# Shaping a minibinder for a MoaD/ThiS family protein

The target is a MoaD/ThiS family protein from the Terrabacteria group.

Target sequence: MQVRVRLVAGLSQLAGRPRLELRLEDGATVDDLLRQLGDAHPTLKPGLPSALPVVAGSHARRDQPLHDGDEVSLLSPVAGGAGPTEGGHEWR

Starting binder sequence: SPNMSVEELAEKLKRALIEFFGPDNEKGAEEVFEEIVEHAKKNPGKEKQTFANYIAGIEELIAEKQ

Predicted complex (target, then binder):
Amino acid sequence: MQVRVRLVAGLSQLAGRPRLELRLEDGATVDDLLRQLGDAHPTLKPGLPSALPVVAGSHARRDQPLHDGDEVSLLSPVAGGAGPTEGGHEWR
Amino acid sequence: SPNMSVEELAEKLKRALIEFFGPDNEKGAEEVFEEIVEHAKKNPGKEKQTFANYIAGIEELIAEKQ
């Protein structure tokens, strides 16, 4: 299945672009998306543990299943032009 | 404003989350707000920066819905 990712605020700056597409296994979750995104785009890793995933205008849980054609918006407290962020805790 | 307290920023964040999630999902907005507050408490000295960054991201999402 194919999912569109919208990178908001600092994540867009870390990736150098505002949007990505990922192909996931059928039945993949938001957590699977975040893992695959970090593997494919290592510059995003500092912001992914604290990312707020939003699907269809609502906060998406990490164990929430995704579907083909979904758009997932990710926002994070990490600043895009700043140095590495340390000491942050993962978003549940 | 650049002189907002951490408490004023937290309140602004909560209002932005409620606006973004809408009246039908105020409980979801409050849940997310509480998780952000817990995250901010685990990074003492960075609370204002944390809230300001989330506010900026949420305001972008609100603007795109309009």

All structures and binding changes here come from a computer model's assessment of predicted interfaces, not from measurement.

## Side chains facing the target's V54, L75 and P77

What does F20L/E35Q/N53H/Y54H do to the starting binder, our first reference?

Result: Predicted affinity falls. In the reference, binder N53 and Y54 hydrogen-bond to the target backbone at P77 and S50, respectively, and Y54 also rests against target L75 and P77. Histidines may not reproduce that geometry, but the variant cannot be placed reliably, and any of the four mutations could contribute.

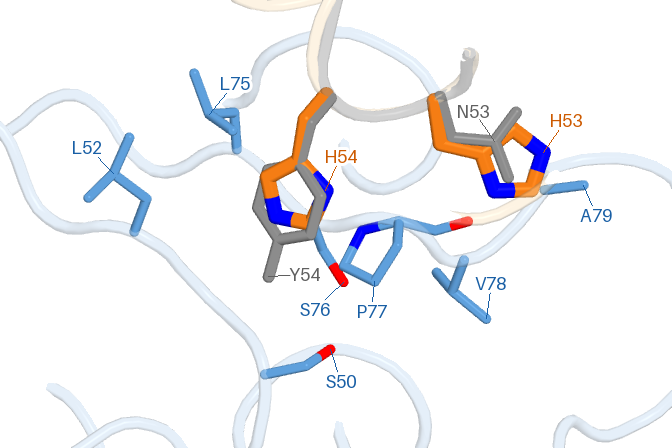
Y54H and N53H near target S50, L75 and P77, overlaid on the reference pose, with old side chains gray, new ones orange and target residues blue. Dashes in these pictures mark polar contacts in a single prediction; only those that persist from model to model count as bonds in the text.

How does the binder fare with V32L/H39Q/E60Q/L61E?

Result: The modelled interaction gets weaker. Binder L61 normally lies against target V8 and L75, while E60 hydrogen-bonds to the backbone of target A9. The new arrangement is uncertain, though bringing a charged glutamate to that hydrophobic patch is a plausible cost.

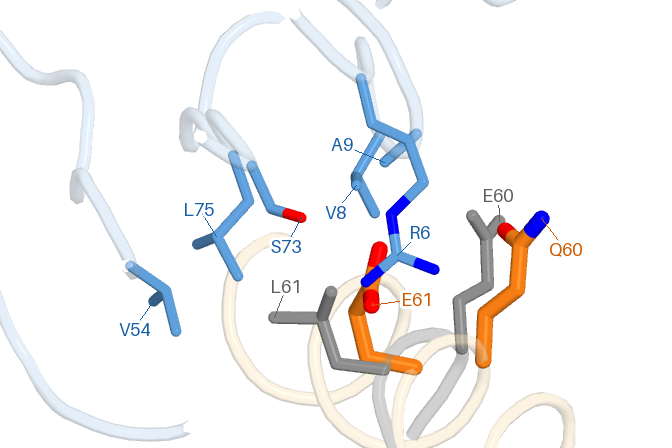
L61E and E60Q on the reference pose, beside target V8, A9 and L75.

What if one ring is removed and another added, with F20T/I58F?

Result: Predicted affinity is about unchanged, so the reference stays. Binder T20 gives up the phenylalanine's contacts with target V54 and G57, while F58 reaches target L52 as well as L75. Elsewhere, binder E64 gains a salt bridge to target R19, and Y54 loses target L75. These gains and losses may cancel.

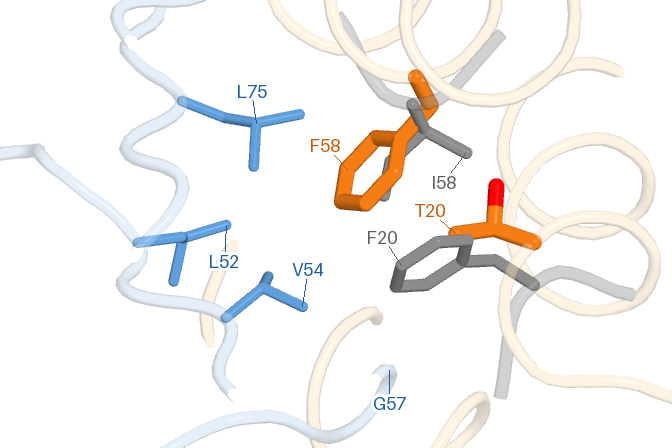
I58F and F20T with target L52, V54, G57 and L75.

And if the pair is F20T/G57Y?

Result: This variant is predicted to bind worse, and its placement is unclear. Binder G57, which has no side chain, just grazes target V8, A9 and L75. Since F20T is tolerated in the previous round, crowding by the tyrosine seems the likelier cause.

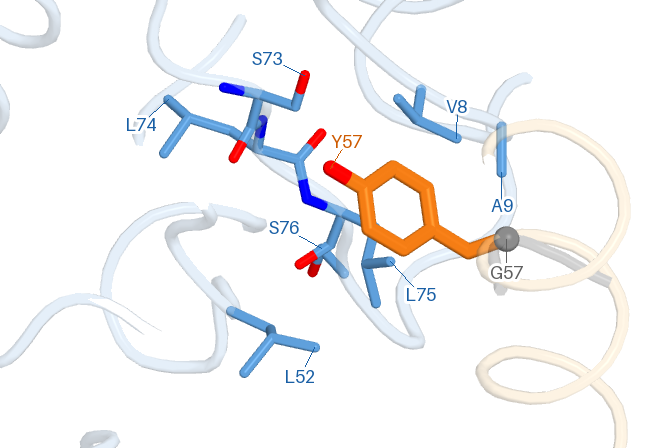
Binder G57Y superimposed on the reference pose, among target V8, A9, L75 and S76.

What follows from F20L/I36T/G57K/E60I?

Result: Predicted affinity decreases. With no dependable model of the complex, we can only reason from the reference. Lysine may be too long for the space at binder position 57, and isoleucine cannot supply the polar group that binder E60 offers to the backbone of target A9.

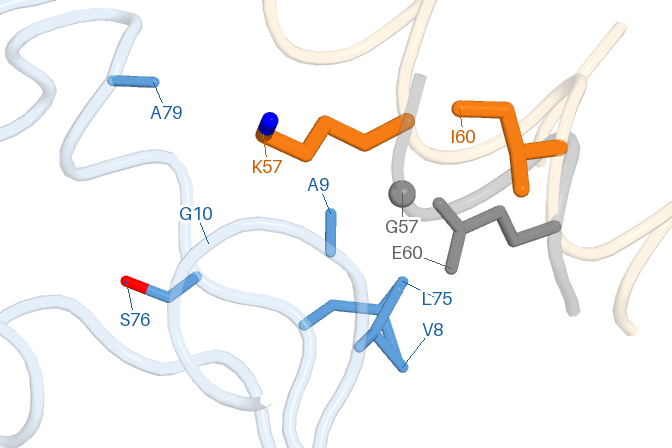
Binder G57K and E60I near target V8, A9, L75 and S76.

Suppose two rings become small polar groups: what does F20N/H39S do?

Result: The pair is expected to reduce affinity. Binder F20 covers target V54 and G57, and H39 leans on target S50. Shorter side chains may leave both spots less covered, although no trustworthy pose is available to confirm this.

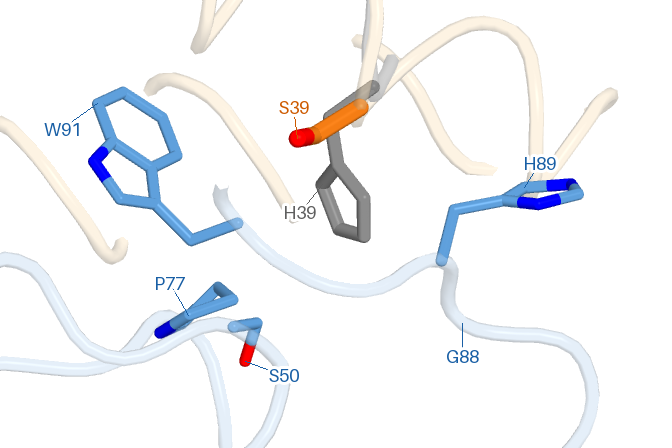
H39S laid onto the reference pose, near target S50, P77 and W91.

Where does H39E/A52R/Y54F/K65Q take us?

Result: The predicted interaction weakens, and the binding geometry is unresolved. Phenylalanine keeps the ring of binder Y54 but lacks the hydroxyl to bond with the backbone of target S50, and H39E alters another contact with that serine. Binder A52 and K65 have no regular target partners, so suspicion falls on positions 39 and 54.

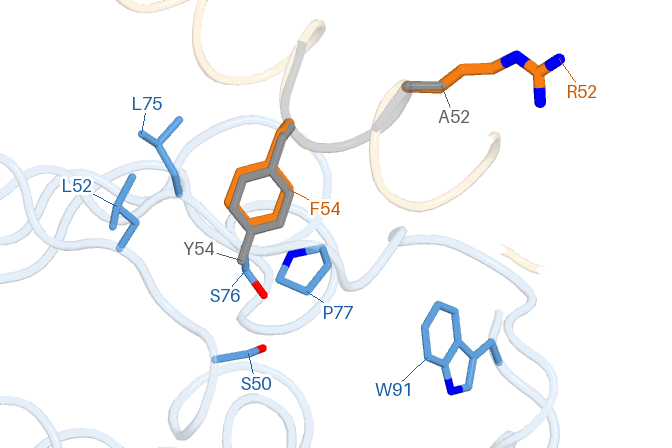
Y54F and A52R with target S50, L52, L75 and P77.

## The target's G57–H59 loop and the surface beside it

What happens when adjacent phenylalanines are replaced in F20N/F21S?

Result: Predicted affinity holds roughly steady, and the mutations are not kept. The rings' packing against target V54 and the G57–H59 loop disappears, leaving binder S21 just brushing target G57. New contacts may compensate: binder V32 meets target V54 and S58, and binder E35 settles against target H59.

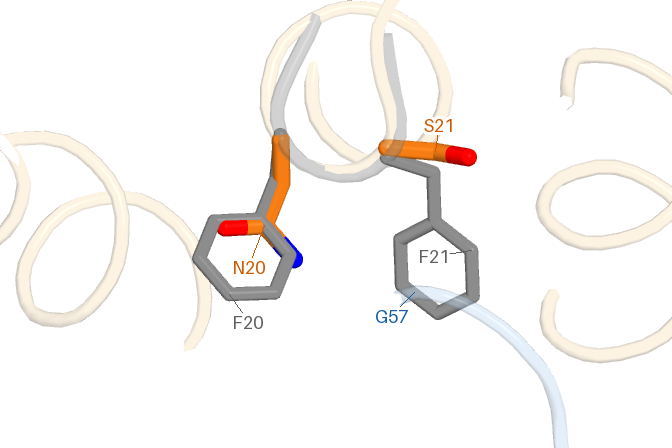
F21S and N20 from F20N beside target G57, with the old binder laid onto the new pose.

How about a larger ring, as part of F21W/I36V/K42A/N53T?

Result: The design is predicted to bind worse. In the reference, binder F21 sits against target S58 and H59, and N53 bonds to target P77. Tryptophan may fit the loop poorly, but four mutations and an uncertain pose leave the cause open.

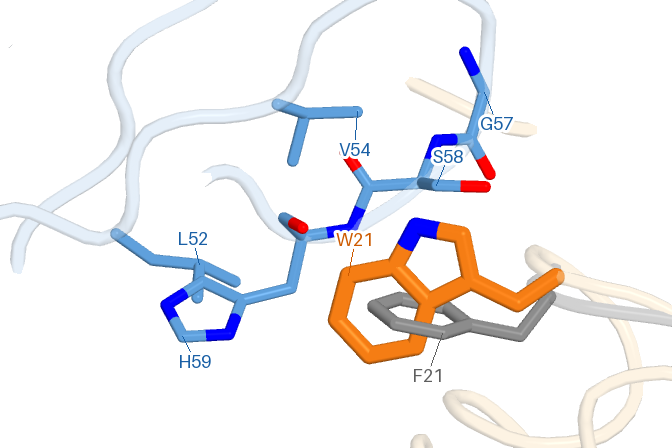
F21W overlaid on the reference pose, by target V54, S58 and H59.

Does N25Q/E35R, at the edge of the interface, make a difference?

Result: Predicted affinity falls, and no convincing pose emerges. Binder N25 and E35 only skim target S58 and H59, respectively, so their contacts explain little. The charge reversal at position 35 is one possible cause.

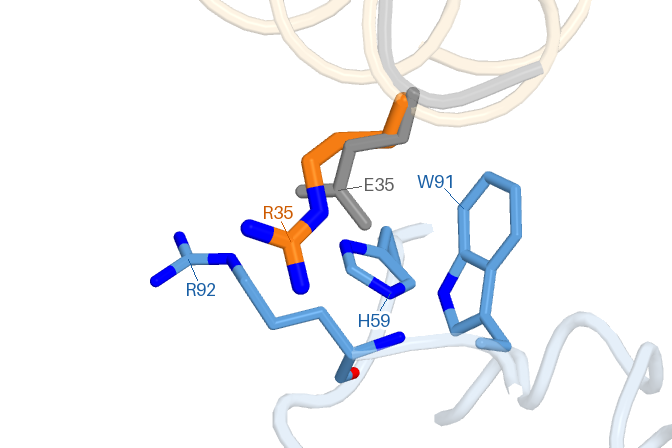
E35R on the reference pose, with target H59, W91 and R92.

What should we expect of V32W/I36V/K42Y/Y54I?

Result: The modelled interaction gets weaker. Binder V32 nestles against target L52 and H59, where tryptophan could be too bulky, and isoleucine at binder position 54 offers neither ring nor hydroxyl. Both explanations are tentative because the variant's position is poorly defined.

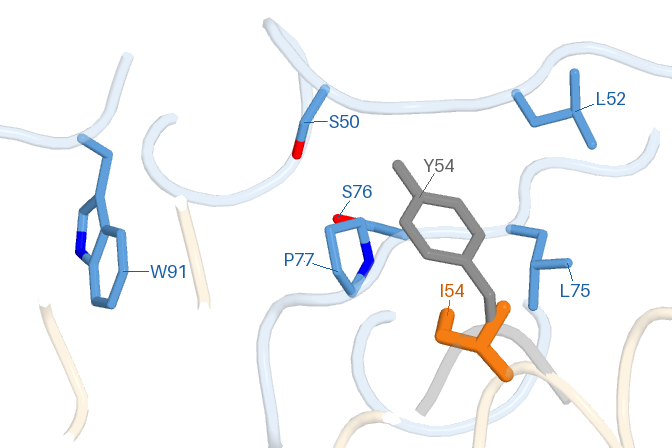
Y54I amid target S50, L52, L75 and P77.

What if two binder glycines become serines, in G28S/G57S?

Result: Predicted affinity rises sharply, and this design becomes the reference. Where G28 made no consistent contact, binder S28 touches target S58 and H59 and hydrogen-bonds to the H59 backbone. Binder S57 turns a glancing approach into a hydrogen bond with the backbone of target S76. Binder N25 and E31 also gain hydrogen bonds, to target G57 and H59 respectively, while F21 picks up target V54 and F20 loses target G57.

Serine seems small enough for these close approaches while adding a hydroxyl, and it may also steady the helices relative to glycine. Neither mutation is tried alone, so the credit belongs to the pair.

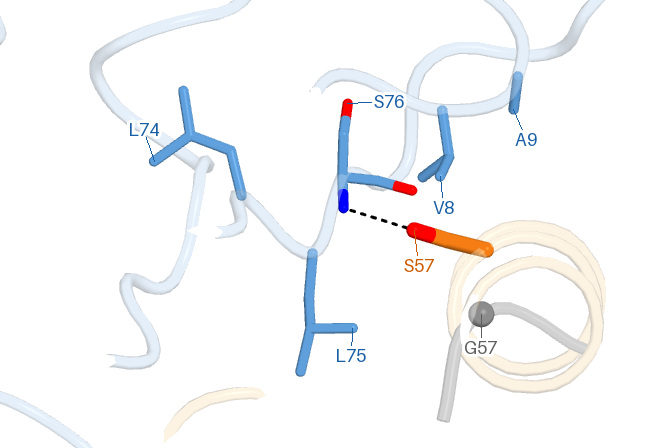
Binder G57S with target V8, A9, L75 and S76.

## Along helix 3, from the target's P77 to R6 and R19

With both serines in place, what does K14R/N53G do?

Result: Predicted affinity stays about the same, and the reference stands. Glycine gives up binder N53's hydrogen bond to target P77 and its packing on P77 and A79, while binder L61 trades target L75 for R6. Binder position 14 makes no lasting contact either way. The N53 bond therefore appears dispensable here.

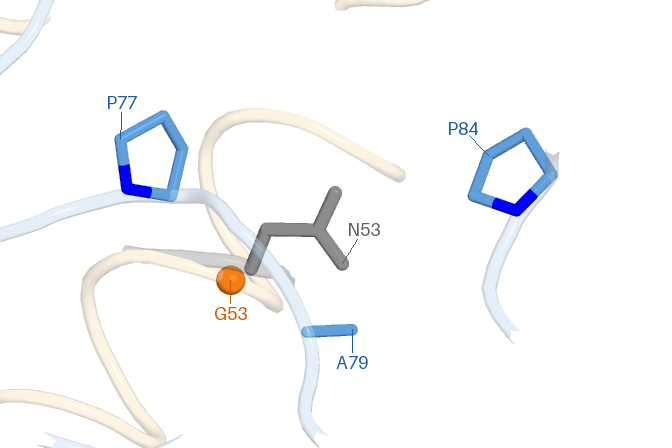
N53G near target P77, A79 and P84.

How does the interface respond to E35K/A56D/L61Y/E64T?

Result: Predicted affinity decreases steeply. Binder E64's salt bridges to target R6 and R19 give way to a hydrogen bond from T64 to R6. At binder position 61, tyrosine contacts target V54 in place of V8, and at 35, lysine contacts target W91 in place of L52. The binder shifts, and its F21 loses target V54, G57 and S58. Lost charge pairing and displacement by the larger ring could both contribute.

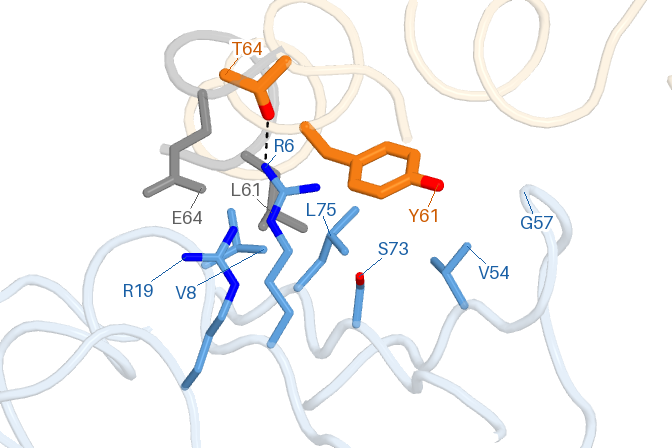
L61Y and E64T among target R6, V8, R19, V54 and L75.

What about the conservative pair V32L/E64D?

Result: It is expected to reduce affinity. Binder D64 keeps both salt bridges, though not the glutamate's packing on target R6. Binder L32 adds target L52 and L75 to the valine's contact with H59, and binder E35 gains a hydrogen bond to H59. These mostly richer contacts do not explain the decline.

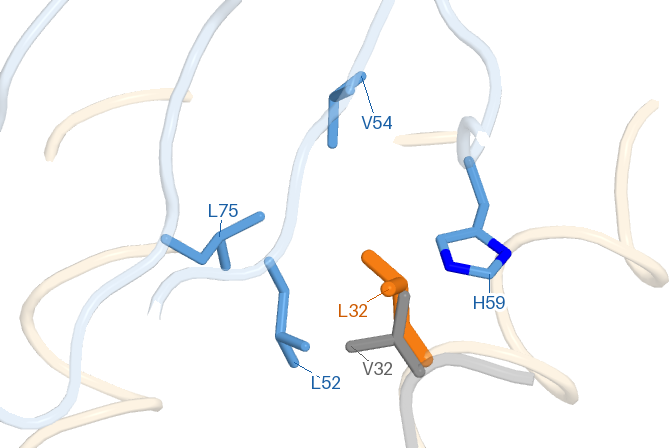
V32L beside target L52, V54, H59 and L75.

And what does E64D do in different company, as K46R/T50V/N53G/E64D?

Result: Predicted affinity increases, and all four mutations enter the reference. Binder D64 again pairs with target R6 and R19, and G53 again forgoes the bond to target P77. At positions previously without stable contacts, binder R46 lightly touches target E90 and W91, and V50 grazes target P77. Attraction between R46 and E90 might help, but such faint contacts hardly account for the gain. Because E64D appears in both a loss and a gain, its own effect is unknown.

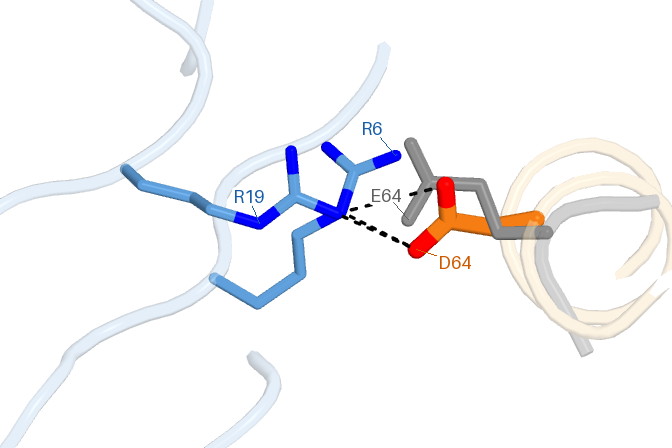
E64D with target R6 and R19.

## The whole interface

The best design carries G28S/K46R/T50V/N53G/G57S/E64D. It is predicted to bind far better than the start, with a confidently modelled interface.

Final sequence: SPNMSVEELAEKLKRALIEFFGPDNEKSAEEVFEEIVEHAKKNPGREKQVFAGYIASIEELIADKQ

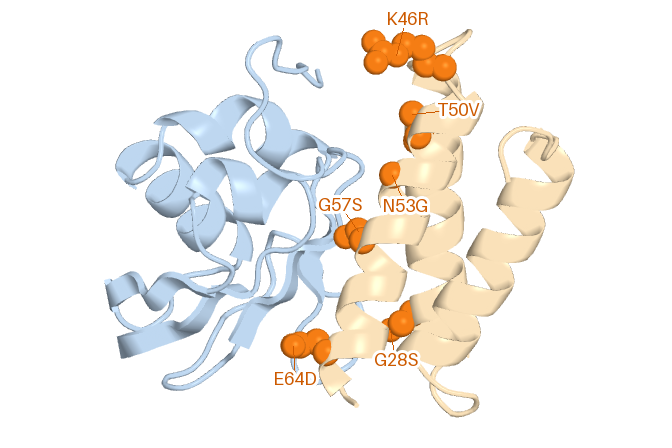
The final complex, with the target pale blue, the binder pale orange and side chains that differ from the start as orange spheres.

What, then, does this target want? The predictions favor small hydrogen-bonding side chains where the binder approaches its backbone: serines at binder positions 28 and 57, bonding to target H59 and S76. Binder N25 and E31 add polar contacts to the target's G57–H59 loop.

They also favor tyrosine at binder position 54, bonding to target S50 while covering L52, L75 and P77, with hydrophobic binder residues I58 and L61 against target L75. Binder E60 bonds to target A9, and an acidic residue at binder position 64 meets target R6 and R19. Binder F20, F21 and N53 appear more negotiable, since each can be replaced in some combination without a predicted loss.

The changes to avoid, judging only from combined mutations, are large residues at binder position 57, enlargement of V32, replacement of H39 or Y54, a positive charge at 35, a charged or aromatic residue at 61, and loss of the negative charge at 64.